The target is the mannitol repressor: MKELDEFIEANPHLKDFFPFLELLNKESHRGQVLISSSYLEEQLGQMLQAFFLKSPKAKKLVEGGYAPLQSFSARITTCFLLGLISEDERHDLDLIRDVRNEFAHKIHTTFETQCIASRCEQLKHQAFAEKDEVKMPAFAQFSTAATSLILHLVNRPHYVGKRRCEFQNWKY

The starting nanobody is: EVQLVESGGGVVQPGGSLRLSCVASRIIISISNMAWYRQTPGNQRDWLATIDFNGYIAYADSVKGRFTVSRDNAKNTVYLQMNSLRPEDTALYYCRDKDTGYWGQGTLVTVSS

Predicted starting complex, target first:
Amino acid sequence: MKELDEFIEANPHLKDFFPFLELLNKESHRGQVLISSSYLEEQLGQMLQAFFLKSPKAKKLVEGGYAPLQSFSARITTCFLLGLISEDERHDLDLIRDVRNEFAHKIHTTFETQCIASRCEQLKHQAFAEKDEVKMPAFAQFSTAATSLILHLVNRPHYVGKRRCEFQNWKY
Amino acid sequence: EVQLVESGGGVVQPGGSLRLSCVASRIIISISNMAWYRQTPGNQRDWLATIDFNGYIAYADSVKGRFTVSRDNAKNTVYLQMNSLRPEDTALYYCRDKDTGYWGQGTLVTVSS
């Protein structure tokens, strides 16, 4: 019996994850940065909407061209301050955002660019090279962290929804 | 619990080839960072190669060009293809899940005439 099939049966929310990862891995380095970061940004938006009071105002706050919580930065900070992501997750999401911004705005950016390589080395969700081991190249460091975070966060909105904020009857 | 079972070791002449397998259970190779090591008697385990979550591979200089790591996600298996074997490659070979630190029990490779 195949371990992967049993794992997916126990974790059905991961059914779409492995096909997504396969498609992602076919993209250029720039494409993978932009697609993975966009996925993470969307997941953070879904987490916020799963947490906020059930109201059309929640969607308007998060989605749309001028929504206060439309940006990656605003979503990362808000999710962290609400306790919806860990400090390690926030740390790596901030680094991923910074890498995404460089690739999105500068056509000459590569994973050999010093500021990119330096940020990739700081990522916590990667295949850590122990003493005397050869470190992975910066792209591999980024790719492992980004896809590890996607795996961690793919079902997070469901769990956040179980702790959704509720209306209170304030009596003074 | 995690279980890693190495196989494919044996006796081979210098210049020969062997393919080692590491079959995993209770972890999923396609979302794991896996590595190969070897150990000779009286020495610490030497790192050989790491294959990360996304299939990117780093090799130790001592085996680069001779050893190749691959995996088969459907079989939940990581492979070490060893070519151009030398007597100094004689060792007990281990796979390891770098995320949990768990080791297999190893498979013996002997390179001698």
């Amino acid at each position: 019996m195949k371990e992967l099939d049993e794992f997916i049966e126990a974790n059905p929310h991961l059914k779409d994850f492995f096909p997504f990862l396969e498609l992602l891995n076919k993209e250029s380095h720039r494409g993978q940065v932009l697609i993975s970061s966009s996925y993470l940004e969307e997941q953070l938006g879904q987490m916020l909407q799963a947490f906020f009071l059930k109201s059309p105002k929640a969607k308007k706050l998060v989605e749309g061209g001028y929504a206060p919580l439309q940006s990656f930065s605003a979503r990362i900070t808000t999710c962290f301050l609400l306790g919806l992501i860990s400090e390690d997750e926030r740390h790596d999401l901030d680094l991923i955002r910074d890498v995404r911004n460089e690739f999105a705005h500068k056509i000459h950016t590569t994973f050999e660019t010093q500021c990119i390589a330096s940020r990739c080395e700081q990522l916590k969700h990667q295949a850590f090279a122990e003493k005397d081991e050869v470190k992975m190249p910066a792209f591999a460091q980024f790719s492992t962290a980004a896809t590890s975070l996607i795996l961690h966060l793919v079902n997070r909105p469901h769990y956040v929804g179980k702790r959704r904020c509720e209306f209170q009857n304030w009596k003074y | 619990e995690v279980q890693l079972v190495e196989s494919g070791g044996g006796v081979v002449q210098p210049g020969g080839s062997l393919r080692l397998s590491c079959v995993a259970s209770r972890i999923i190779i396609s979302i794991s960072n896996m590595a190969w090591y070897r150990q000779t008697p009286g020495n610490q385990r030497d790192w050989l190669a790491t294959i990360d979550f996304n299939g990117y591979i780093a090799y130790a200089d001592s085996v680069k060009g001779r050893f190749t790591v691959s995996r088969d996600n459907a079989k939940n298996t990581v492979y070490l293809q060893m070519n151009s074997l030398r007597p100094e490659d004689t060792a007990l070979y281990y796979c390891r899940d770098k995320d949990t630190g768990y080791w297999g029990q190893g498979t013996l490779v002997t390179v001698s005439s």

All structures and effects described here come from computational prediction, and none is measured.

The first variant, S30->Y + Y56->L + K98->I, gives a large predicted loss. In the starting design, Y56 in CDR2 rests on target A140, while K98 in CDR3 forms a salt bridge with target E133 and a hydrogen bond to the target backbone at F128. Isoleucine can make neither bond, but the variant cannot be placed reliably, leaving the cause uncertain.

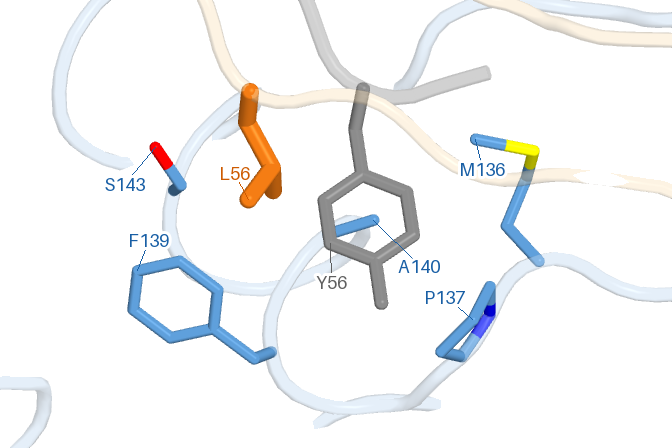
Y56->L is shown near target M136 and A140, with the old side chain gray, the new one orange and target residues blue. The close-ups each come from a single predicted structure, whose polar contacts are dashed; a bond that most other predictions lack is treated as absent in the text.

With I28->V + N33->D in CDR1, predicted binding is greatly reduced. Binder I28 originally lies against target E3, L4 and F7, and N33 against target A127. A shorter hydrophobic group or a new charge may suit these surfaces poorly, though no dependable complex emerges.

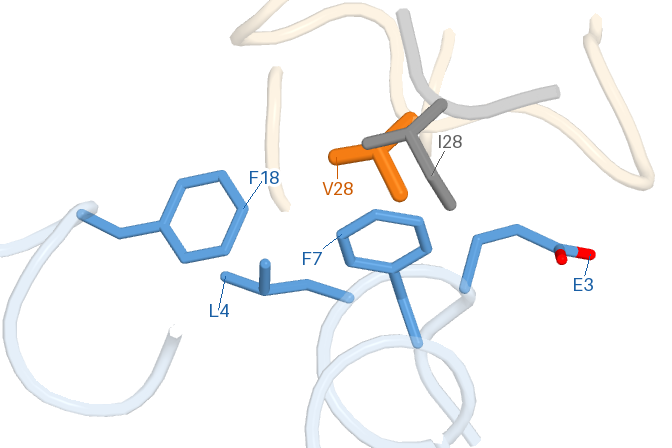
I28->V is shown beside target E3, L4, F7 and F18.

The CDR2 pair T50->Y + D52->F is predicted to be about neutral and is not retained. Both positions lose contact with target M136, and phenylalanine trades the hydrogen bond to target T144 for packing against T144 and A127. The changes may roughly cancel.

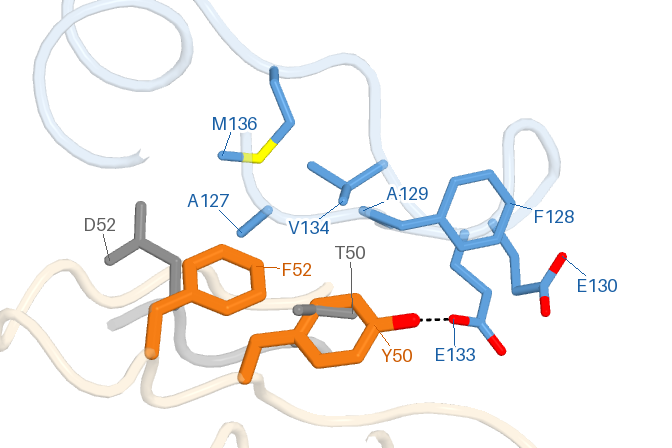
T50->Y + D52->F is shown with target A127, E133 and M136.

F53->L + A58->R, also in CDR2, is expected to be a much weaker binder. F53 spans a largely hydrophobic helical surface comprising target F17, L21, T144, T147, S148 and L151, whereas leucine here reaches only T147. Arginine adds a salt bridge to target E133, which apparently fails to compensate.

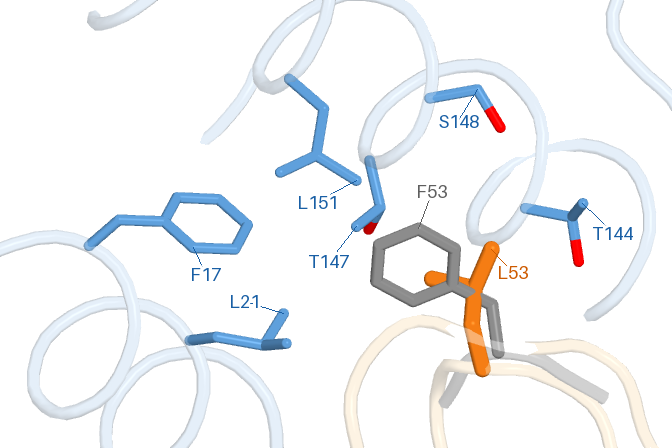
F53->L is shown among target F17, L21, T147 and L151.

N54->T + A58->Y is predicted to be strongly deleterious. In the baseline, N54 hydrogen-bonds to target S143 and T147, and A58 adjoins target M136. Threonine may lack the amide's reach and tyrosine may crowd its site, but the binding geometry is unresolved.

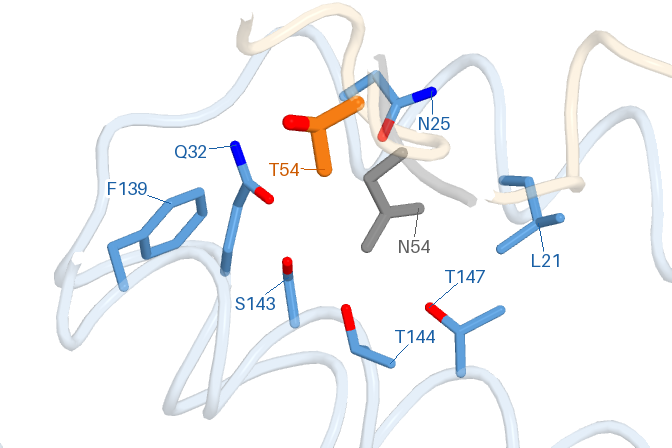
N54->T is shown near target N25, S143 and T147.

Predicted binding is reduced by D52->L + F53->T + Y56->V. Leucine and valine both find nonpolar contacts around target A140, but the hydrogen bond from position 52 to target T144 disappears, and threonine only grazes the surface that phenylalanine covers. Either loss could contribute.

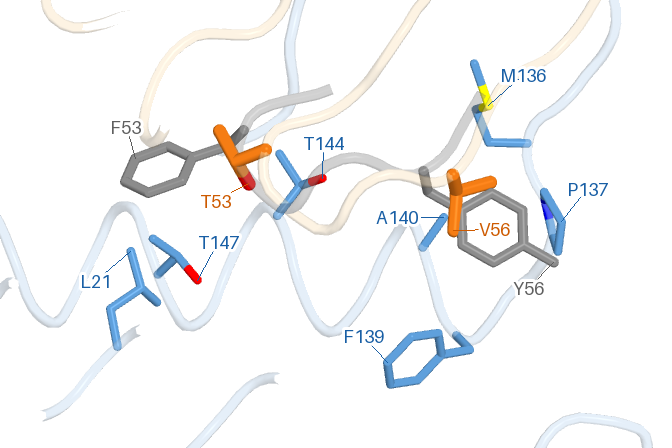
F53->T + Y56->V is shown with target L21, P137, A140 and T147.

A large predicted loss follows I31->A + D52->L. In CDR1, I31 touches target F7, F18 and L151, of which alanine keeps only F18. Leucine stays against target M136 but cannot hydrogen-bond to T144. Since the neutral D52->F variant also lacks that bond, its removal seems an incomplete explanation.

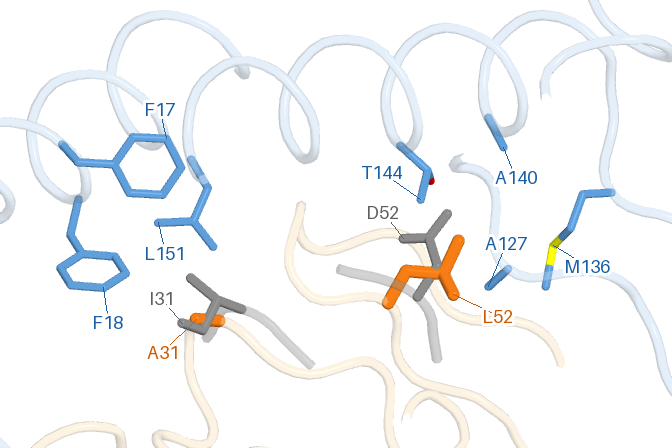
I31->A + D52->L is shown with target F18, M136, T144 and L151.

For I27->P + F53->W, predicted binding is sharply reduced. CDR1 residue I27 only brushes target E3, whereas F53 sits closely against the target helices. The larger indole may fit poorly or proline may reshape the loop; without a trustworthy pose, these cannot be distinguished.

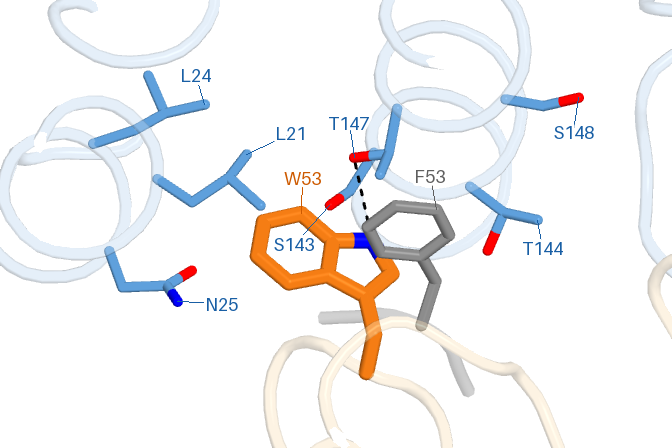
F53->W is shown near target L21, L24, N25 and T147.

N54->D + K98->Q brings a large predicted loss. Aspartate removes the side-chain hydrogen-bond donor facing target S143, and glutamine removes the charge paired with target E133. Both are plausible costs, inferred from the baseline because the variant has no settled placement.

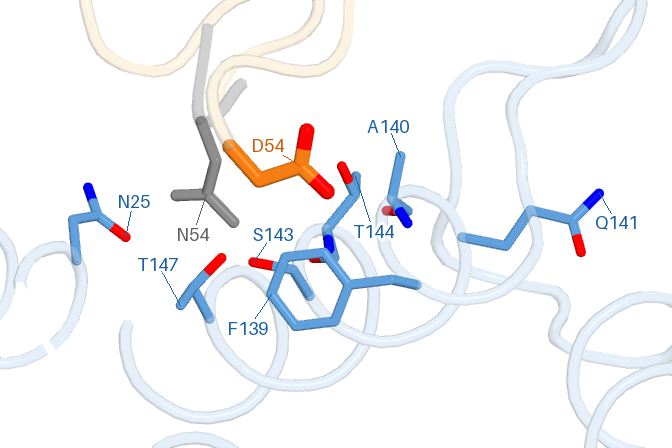
N54->D is overlaid on the earlier design's pose, near target S143 and T147.

N33->S + A58->W is expected to bind far more weakly. The original residues contact target A127 and M136, respectively. Tryptophan may be too bulky beside this target loop, although the modelled complex is too uncertain to show it.

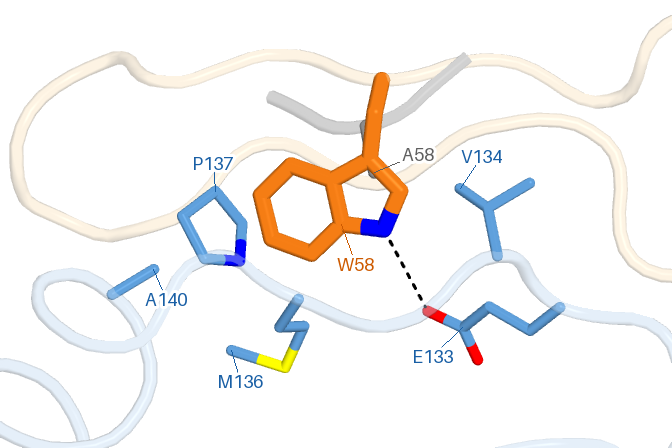
A58->W is shown beside target E133, V134 and M136.

R26->G + S30->A in CDR1 yields a predicted gain and becomes the baseline. Serine only skims target L4 and F18, whereas alanine settles against F18, consistent with a methyl group suiting an aromatic surface better than a hydroxyl does. Position 26 loses its backbone hydrogen bond to target E3 in this model. Glycine's flexibility could still help, so neither substitution earns sole credit.

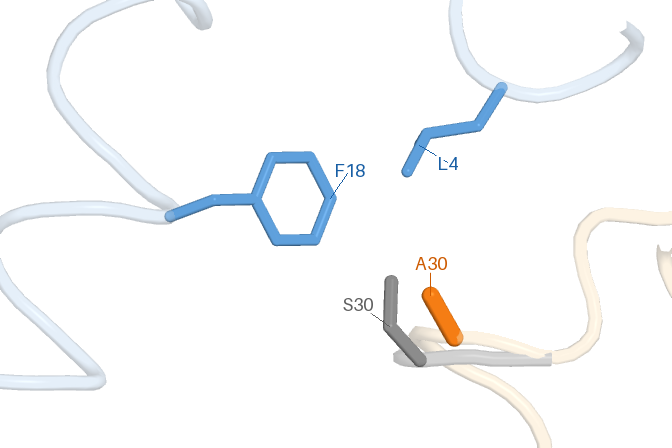
S30->A is shown with target L4 and F18.

Against this baseline, I28->F + K98->Y is predicted to be highly deleterious. It enlarges a side chain lying against target E3 and F7 and removes the salt bridge to target E133. As with the earlier K98 replacements, no reliable pose results, which suggests that the lysine matters.

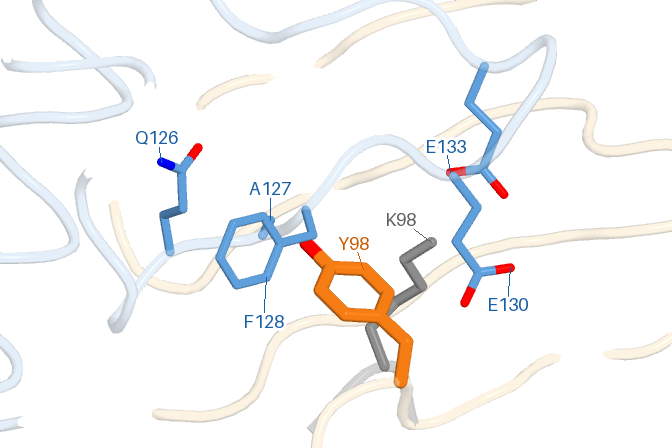
K98->Y is overlaid on the earlier design's pose, near target F128, E130 and E133.

With I27->P + D52->A + F53->L, predicted binding is improved, and all three substitutions are carried forward. The binder shifts on the target. Alanine lies against target T144 in place of aspartate's hydrogen bond, and position 53 moves from target F17, T144 and S148 to L21, T147 and L151. Proline makes no consistent contact, while binder N33 gains a hydrogen bond to the backbone of target H125. Both I27->P and F53->L appear earlier in variants with predicted losses, so context seems important; the small A52 may let leucine seat differently.

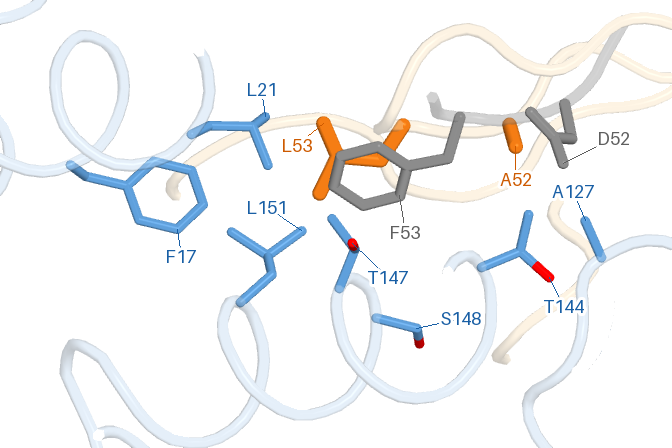
D52->A + F53->L is shown among target L21, T144, T147 and L151.

L53->W + A58->V produces a large predicted loss. The pose shifts again: tryptophan leaves target L151, reaches L24 and N25, and hydrogen-bonds to T147, while valine adds target V134 and M136 to alanine's contact with F128. These added contacts do not explain the outcome, though losses elsewhere, including binder N33's bond to target H125, may contribute.

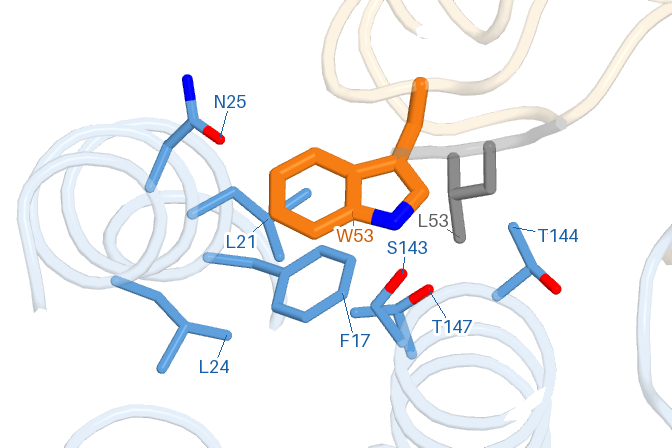
L53->W is shown near target L21, L24, N25 and T147.

The CDR1 variant I29->L + S32->G is predicted to be beneficial and becomes the baseline. Isoleucine contacts target L14 and L151, whereas leucine nestles among F7, L14 and F17, and binder P27 now also meets target F7. Leucine's different branching may better match this hydrophobic cluster. Position 32 remains at the margin of the interface, though glycine could help the loop adjust.

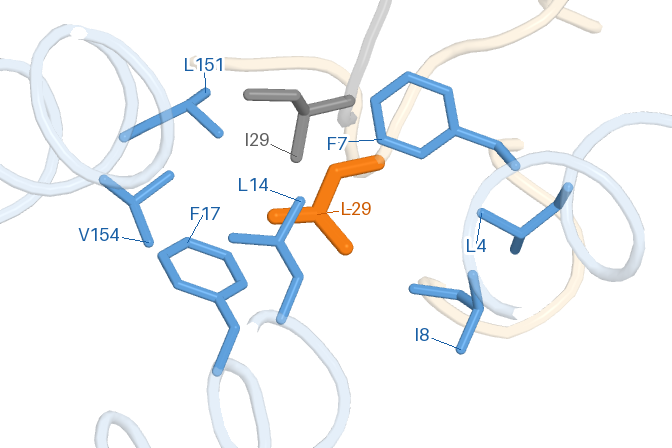
I29->L is shown among target F7, L14, F17 and L151.

I31->T + A52->D is expected to be a far weaker binder. I31 now makes only glancing contact with target L151, while A52 sits against target T144. Restoring a charged aspartate may conflict with the shifted arrangement, but the variant's placement is too doubtful to confirm this.

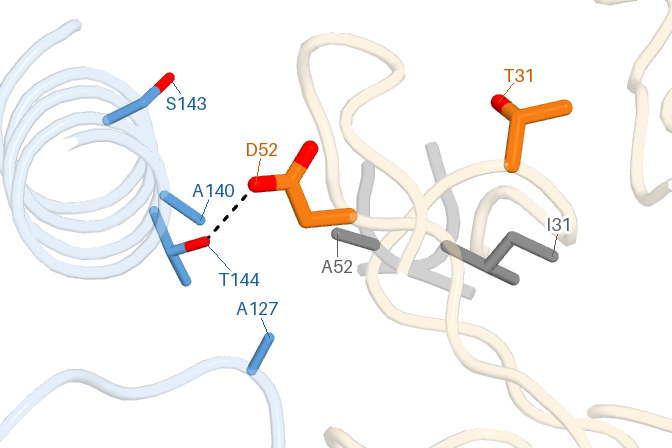
I31->T + A52->D is shown with target A127, A140, S143 and T144.

Predicted binding is greatly reduced by L29->R + A52->W + D99->L. No convincing complex is obtained, but the baseline suggests several costs. Arginine brings charge to the cluster around target F7, tryptophan adds bulk beside target T144, and leucine removes the hydrogen bonds from CDR3 residue D99 to target S148 and H152.

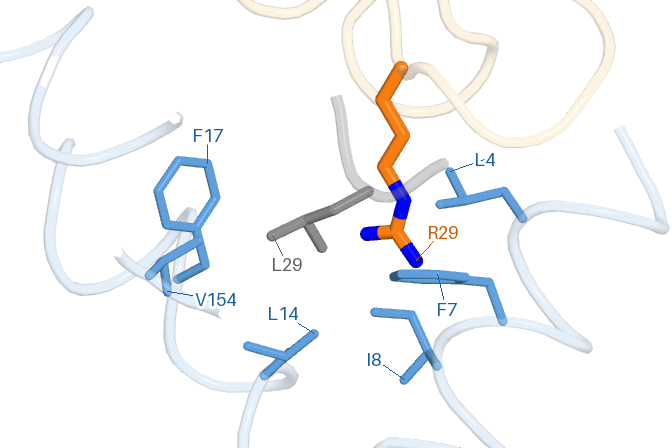
L29->R is overlaid on the earlier design's pose, near target F7, L14 and F17.

L29->V + A30->G + I57->A results in a predicted loss. Valine no longer holds target F7, L14 and F17, and glycine gives up target F18, while position 57 in CDR2 stays peripheral. Diminished hydrophobic packing by CDR1 is the likeliest explanation.

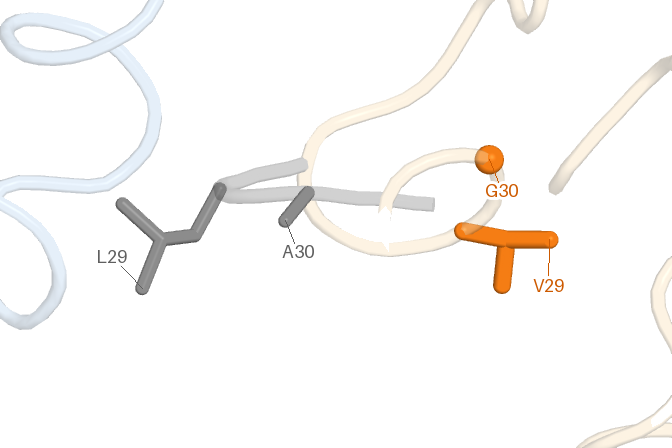
L29->V + A30->G is shown with the old binder overlaid on the new pose.

The best design carries R26->G + I27->P + I29->L + S30->A + S32->G + D52->A + F53->L and is expected to be a much stronger binder than the starting nanobody. Its sequence is: EVQLVESGGGVVQPGGSLRLSCVASGPILAIGNMAWYRQTPGNQRDWLATIALNGYIAYADSVKGRFTVSRDNAKNTVYLQMNSLRPEDTALYYCRDKDTGYWGQGTLVTVSS

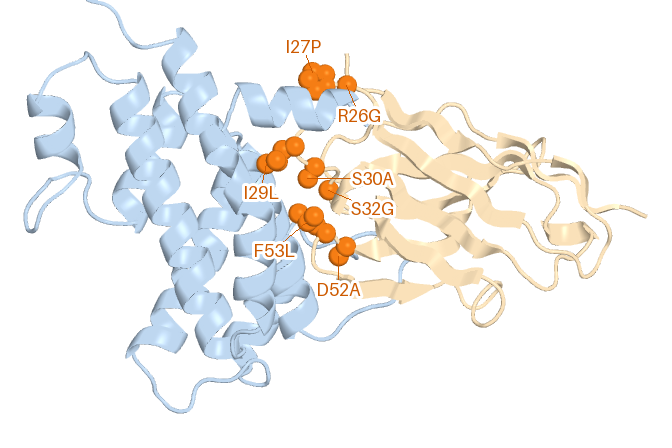
The final complex is shown with the target pale blue, the binder pale orange and side chains that differ from the start as orange spheres.

The predictions favor a binder that covers the target's hydrophobic helices with modestly sized nonpolar side chains: L29 against target F7, L14 and F17, P27 against F7, and A30 against F18. In CDR2, they favor a small A52 at target T144 together with L53 at target L21 and L151. Aromatic Y56 and framework W47 cover the target loop spanning F128 to M136.

Polar residues complete the modelled interface. Binder R96 and K98 supply positive charges for target E130 and E133, while N33, N54 and D99 hydrogen-bond to the target at the H125 backbone, at S143, and at S148 and H152, respectively. The predictions disfavor replacing K98 or N54, placing tryptophan at 53, enlarging A58, and shortening or charging L29. Because every variant combines substitutions, these preferences are inferences that may depend on the neighboring residues.